The target is a PTS EIIA type-2 domain-containing protein from Bacillota.

Target sequence: MVHNSKISDFISTDNIIVGMNAVSREDAIKQLSNILQKNGVVNDAEAFNQDVLAREKQSTTGIGNNIAIPHGKSASVTIPSFIFAKNNSLLEWDSLDGSQVDIIFLMAIQEKDERNEHLEMLANISSRLMDDQFVENIKKENDPQRLLKIFTKN

Starting minibinder sequence: MSKELEKLAKRLKNAKMIYFFMSSELKEELEESKDPEEKEMIKRLREKLKKDFKKREKEILEKIEEAQ

In silico complex, binder last:
Amino acid sequence: MVHNSKISDFISTDNIIVGMNAVSREDAIKQLSNILQKNGVVNDAEAFNQDVLAREKQSTTGIGNNIAIPHGKSASVTIPSFIFAKNNSLLEWDSLDGSQVDIIFLMAIQEKDERNEHLEMLANISSRLMDDQFVENIKKENDPQRLLKIFTKN
Amino acid sequence: MSKELEKLAKRLKNAKMIYFFMSSELKEELEESKDPEEKEMIKRLREKLKKDFKKREKEILEKIEEAQ
């Protein structure tokens, strides 16, 4: 059961990318930052890209099981959101379990976090990622509309 | 079964890693916050995360016991 409807407030099929062809962690973050700008989530893709990379240098967001959750608090974020991507190849991410990454949840966090809903979203996604069935479902599914239902179904 | 136990052990390890990762992130946010309402919300999120992890841990440990 989906634990909250706030995930649906932050994602649409425009932010679900399947079949991405990034060649590295840095390339993946850059490509997704550009998409976030195109979708109006960020107003400066390069500034956002640099903020996410700066956070990534502090500690890896490769949390294991082929999944990474890169994120950045950035002045360039106009609408808090996340973008989900499935990459066609496995990427090195210095993951905590040594696995490579082909599933990416990139989170755009507003620098002024007055409502703190992004912290709730990040925690709830992390709770979902501990659920083996949820992980299996997102690994199998490649249709963006069905993925959206998986993310928003409780 | 050796393969089933290896899969279950990996699932438990992954759940622990996600839990400790996110719990640490929320702890940092809690320590940096100066807003009492924000602090209380972060504490509730950390408690919920712990509860969710304990539920998953219990489920996985029960399956490990059944496989032995």

However plausible they seem, the structures and binding effects described here are computed predictions, not measurements.

Due to the binder replacements Glu38 to Leu, Lys48 to Asp and Asp52 to Tyr, the predicted interaction is undermined. Leu38 still rests against target Asn116, but its hydrocarbon side chain cannot keep the glutamate's hydrogen bond. Tyr52 bonds to the backbone of target Ser127 and reaches target Met1 and Met130, while position 48 stays peripheral. Binder Leu45 also loses contact with target Glu120, so the losses may outweigh what the ring adds. The starting design remains the baseline, the best design so far.

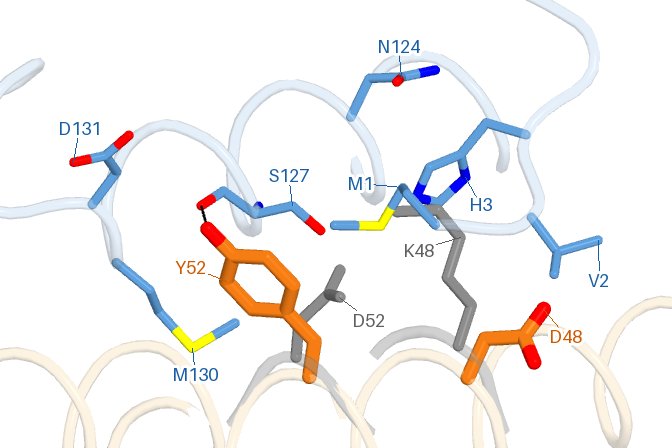
Asp52 to Tyr and Lys48 to Asp near target Met1, Ser127 and Met130, with old side chains gray, new ones orange and target residues blue. Here and below, any dashes link polar atoms that lie close in one sampled model; some don't hold up in repeat predictions, and the text doesn't count them.

The binder is changed by Ala15 to Gly, Glu25 to Leu and Leu49 to Ile. What follows for predicted binding is impairment. Leu25 meets target Leu122 but gives up a salt bridge to target Arg55 and a hydrogen bond to target His71. Ile49 settles against target Ala123. The lost polar bonds may be responsible, as may glycine's tendency to loosen a helix, and the baseline stands.

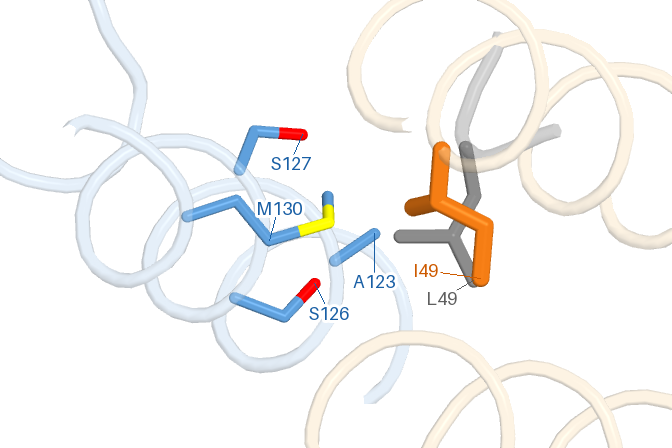
Leu49 to Ile, with target Ala123, Ser126, Ser127 and Met130.

Assessed with Ala15 to Leu, Tyr19 to Phe and Arg56 to Pro, the binder is predicted to perform much like the baseline. Leu15 makes fuller contact with target Met130, which either ring at position 19 only grazes. Pro56 surrenders the arginine's packing and its salt bridge to target Asp131. Gains and losses may cancel, and none of the replacements is kept.

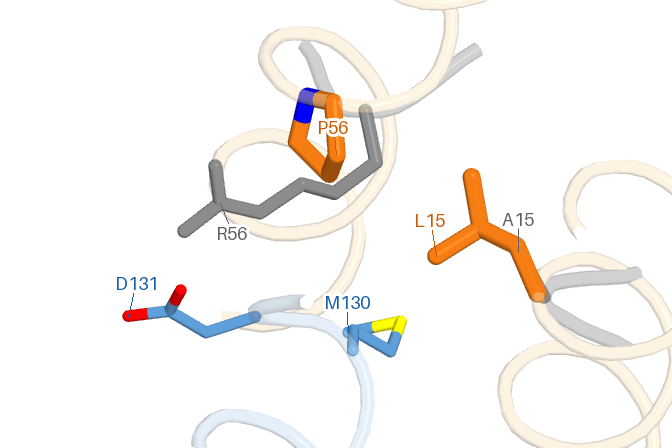
Arg56 to Pro and Ala15 to Leu, with target Met130 and Asp131.

With Asp52 to Val and Arg56 to Tyr, interaction with the target is expected to be essentially unaffected. The hydrogen bond to target Ser127 and the salt bridge to target Asp131 disappear, but the new side chains still lie against those residues, and binder Tyr19 closes on target Met130. Packing can apparently stand in for these polar bonds. The baseline is unchanged.

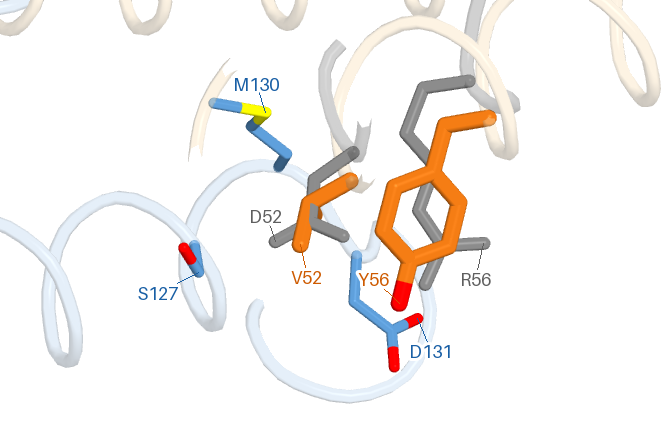
Arg56 to Tyr and Asp52 to Val, with target Ser127, Met130 and Asp131.

Following Arg11 to Gln, Phe21 to Tyr and Arg56 to His, the modelled complex is more stable. Gln11 and His56 stay against target Asp132 and Asp131, respectively, without the arginines' salt bridges. Tyr21 keeps the hydrophobic patch of target Ile63, Ile69 and Leu96 but leaves target Thr61. These contacts do not explain the gain, though they suggest that both salt bridges are dispensable. All three replacements enter the baseline.

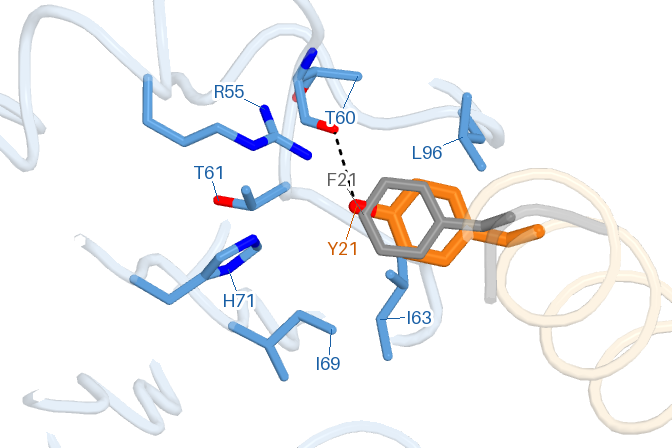
Phe21 to Tyr among target Thr61, Ile63, Ile69 and Leu96.

Due to Glu25 to Tyr and Glu59 to Arg, the predicted interaction is reinforced. Tyr25 trades the salt bridge with target Arg55 for a hydrogen bond to target His71 and packing against target Leu119 and Leu122. Unlike the earlier leucine, tyrosine offers both a broad nonpolar face and a polar tip, which may suit this mixed surface. Arg59 has no steady partner in this model, though it could help through charge, and binder Glu29 gains a salt bridge to target Arg115. Both replacements are carried forward.

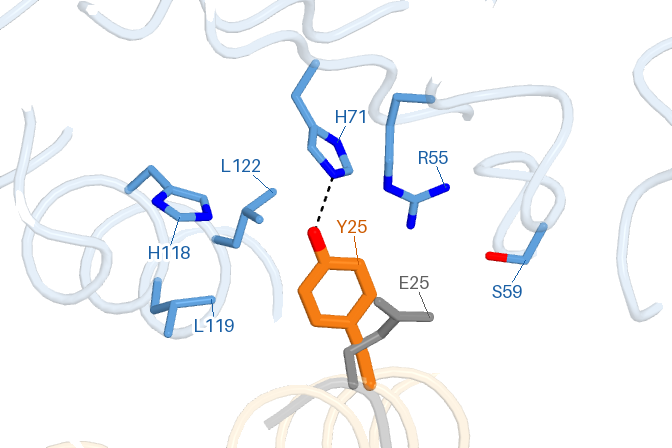
Glu25 to Tyr, with target Arg55, His71, Leu119 and Leu122.

The next trial changes the binder by Asn14 to Lys, Met41 to Leu and Leu45 to Lys. What follows is a large impairment of predicted binding. Lys14 adds a hydrogen bond to target Asn65, and Leu41 stays against target Asn116. Lys45 forms a salt bridge with target Glu120 but lets go of target Leu119, as does binder Tyr25. New polar bonds seem a poor exchange for this hydrophobic packing, and the baseline is retained.

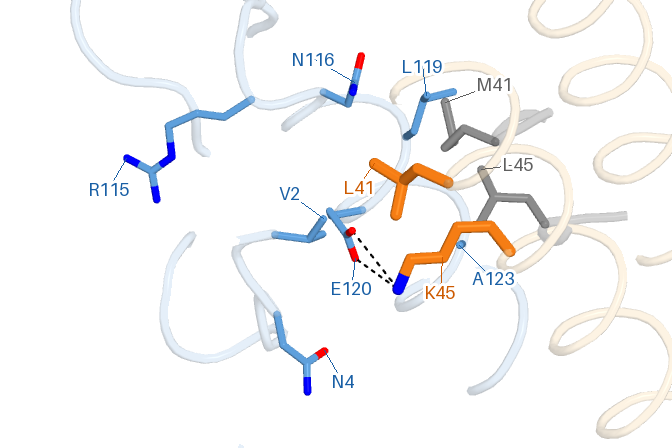
Met41 to Leu and Leu45 to Lys, with target Asn116, Leu119 and Glu120.

Assessed with Ala15 to Ile and Leu26 to Arg, the binder is predicted to underperform the baseline. Ile15 touches target Met130, as the alanine now does. Arg26 reaches target Leu122 and bonds to the backbone of target Leu119, in place of leucine's nonpolar contact with that residue. Binder Glu29 loses both target Arg115 and Leu119, hinting that the long, charged arginine disturbs its surroundings. Neither replacement is kept.

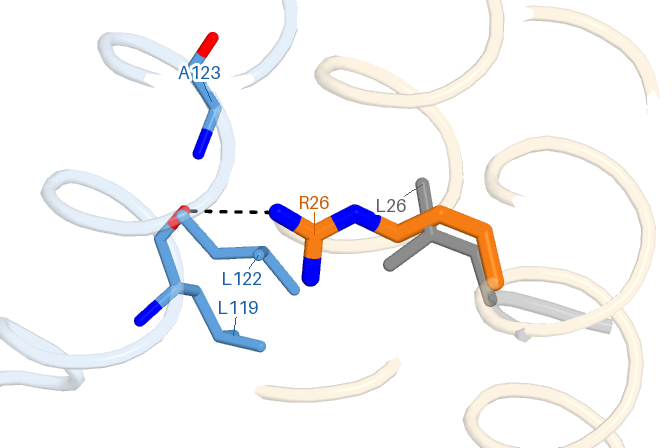
Leu26 to Arg beside target Leu119, Leu122 and Ala123.

With Met41 to Phe and Leu45 to Ala, interaction with the target is expected to be disfavoured. Phe41 extends beyond target Asn116 to Leu119 and Glu120, the pair that the shortened side chain at 45 no longer reaches. However, binder Ala15, Met22 and Leu26 each lose a contact. A nearby ring apparently cannot substitute for Leu45, and the baseline holds.

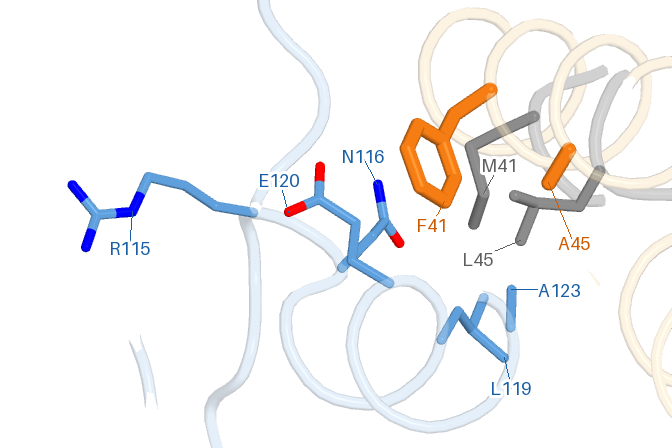
Met41 to Phe and Leu45 to Ala, with target Asn116, Leu119 and Glu120.

Following Glu38 to Tyr, Leu49 to Glu and Phe53 to Asn, the modelled complex is far less stable. Tyr38 leaves target Arg115 for Glu114 and Leu119 and bonds to target His118. Meanwhile, the polar residues at 49 and 53 give up their predecessors' packing against target Met130, and the binder shifts on the target. Stripping hydrophobic neighbours from that methionine is a likely cause, though this trial does not isolate it. All three replacements are discarded.

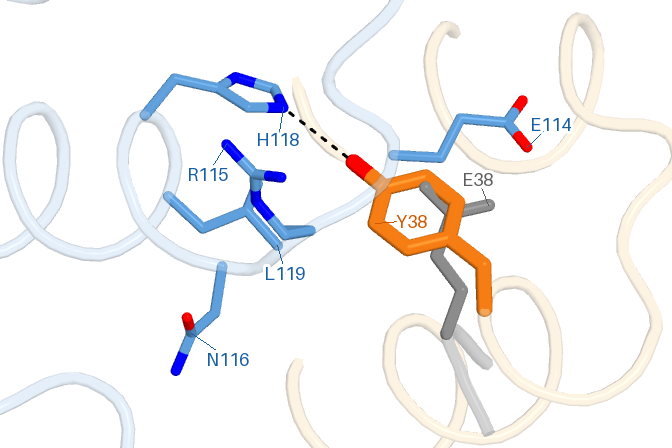
Glu38 to Tyr, with target Glu114, Arg115, His118 and Leu119.

Due to Tyr21 to Leu, Leu26 to His and Asp52 to Pro, the predicted interaction is severely undermined. Leu21 retains contact with target Ile63 and Leu96, but His26 only brushes target Leu119, and Pro52 loses the hydrogen bond to target Ser127. Valine lost that bond in a trial with no net cost, so helix strain from proline or the loss of Leu26's packing seems a likelier explanation. The baseline stays.

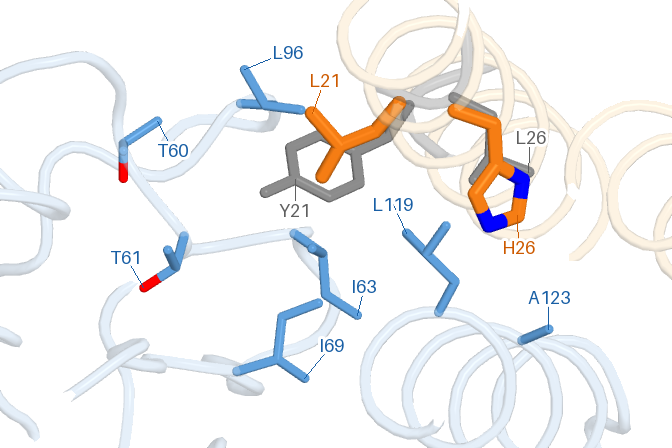
Tyr21 to Leu and Leu26 to His, with target Ile63, Leu96 and Leu119.

The binder is changed by Glu38 to Ser, Leu45 to Ala and Leu49 to Phe. The predicted consequence is impaired binding. Phe49 keeps target Met130 and spreads over target Ala123, Ser126 and Ser127, but Ser38 loses target Arg115, and Ala45 again falls short of target Leu119 and Glu120. The set is dropped. Leu45 has been replaced only in trials that fared worse, which suggests that it matters, although it has not been changed alone.

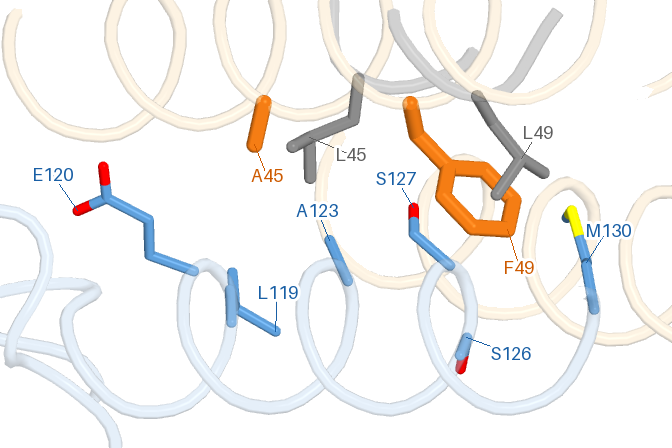
Leu49 to Phe and Leu45 to Ala, with target Leu119, Glu120, Ala123 and Met130.

Assessed with Asn14 to Asp, Met17 to Ile and Glu38 to Gln, the binder is predicted to outperform the baseline. Asp14 and binder Lys10 both gain hydrogen bonds to target Asn65, which may outweigh placing Asp14 near the like charge of target Asp97. Ile17 keeps target Leu96 while releasing Asp97, and Gln38 leaves target Arg115 and hardly meets the target. The three replacements share the credit and join the baseline.

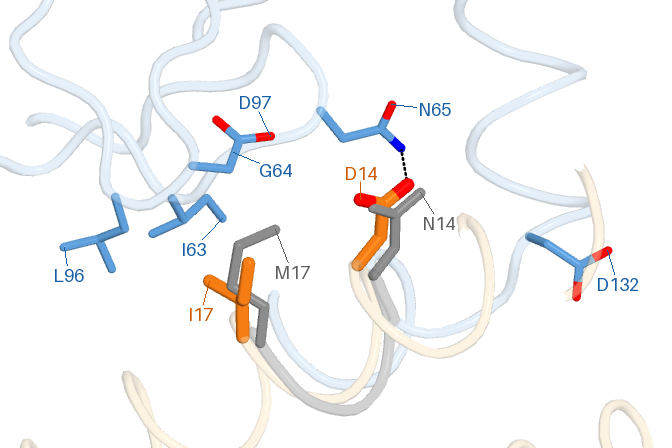
Met17 to Ile and Asn14 to Asp, with target Asn65, Leu96 and Asp97.

With Glu32 to Gly and Lys48 to Asp, interaction with the target is expected to be largely unaffected. Position 32 has no lasting target contact in either form, and Asp48 forfeits only a glancing touch on target Asn124. Binder Arg59 loses the salt bridge it makes with target Asp131 in the current baseline, at no evident cost. Neither replacement is adopted.

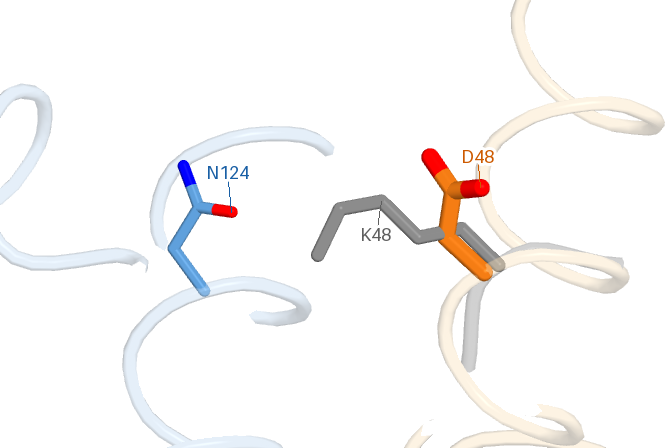
Lys48 to Asp near target Asn124.

Following Tyr19 to Phe and Lys48 to Asp, the modelled complex is about equally stable. Phe19 lies against target Met130 just as tyrosine does, suggesting that the hydroxyl contributes little. Asp48 again sits clear of the target, and the baseline is unchanged.

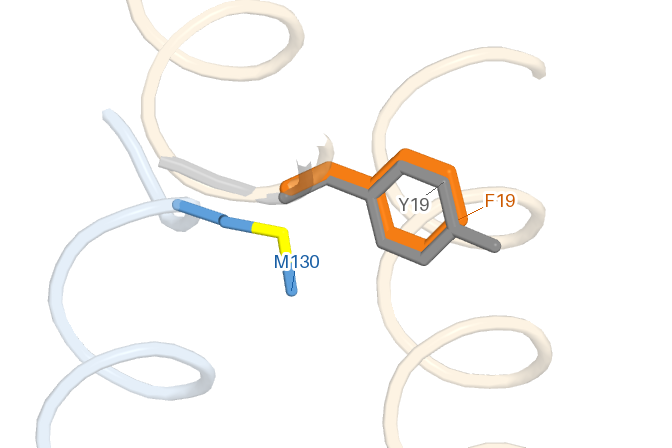
Tyr19 to Phe beside target Met130.

With Ile18 to Val, Tyr19 to Phe and Lys48 to Asp, the predicted interaction is essentially undisturbed. Only Val18 distinguishes this trial from the previous one. Though a carbon smaller than isoleucine, it still reaches target Ile63, Ser126, Leu129 and Met130, so either branched hydrophobic residue seems to fit. These replacements are not carried forward.

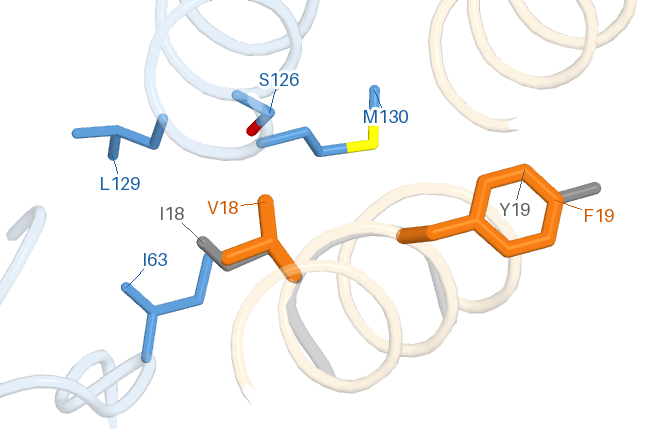
Ile18 to Val and Tyr19 to Phe, with target Ile63, Ser126, Leu129 and Met130.

The best design overall carries Arg11 to Gln, Asn14 to Asp, Met17 to Ile, Phe21 to Tyr, Glu25 to Tyr, Glu38 to Gln, Arg56 to His and Glu59 to Arg. It is predicted to bind far better than the starting design, and its interface is modelled with confidence.

Final sequence: MSKELEKLAKQLKDAKIIYFYMSSYLKEELEESKDPEQKEMIKRLREKLKKDFKKHEKRILEKIEEAQ

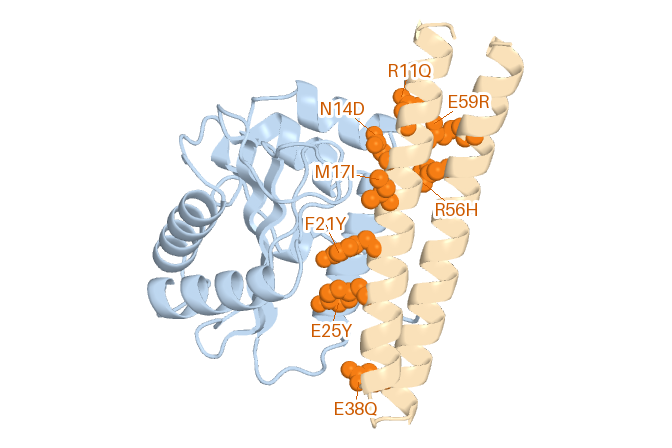
The final complex, with the target pale blue, the binder pale orange and side chains that differ from the start as orange spheres.

Against this target, the predictions favour hydrophobic coverage supported by a few hydrogen bonds. On the binder's first helix, Ile17, Ile or Val at 18, and Tyr21 cover the region around target Ile63 and Leu96, while Met22 lies against target Leu122 and Ala123. Tyr25 combines packing with a bond to target His71, and binder Lys10 and Asp14 bond to target Asn65. Across the two helices, leucines at 26 and 45 appear to suit target Leu119, and nonpolar side chains at 49 and 53 suit target Met130. Binder positions 32, 48 and 56 seem tolerant, and position 19 accepts Tyr or Phe.

Although the evidence comes from combined replacements, the predictions argue against shrinking binder Leu45, placing polar or charged residues at 26, 45, 49 or 53, or putting proline at 52. They favour preserving the packing around target Leu119 and Met130 over gaining a salt bridge or hydrogen bond at its expense.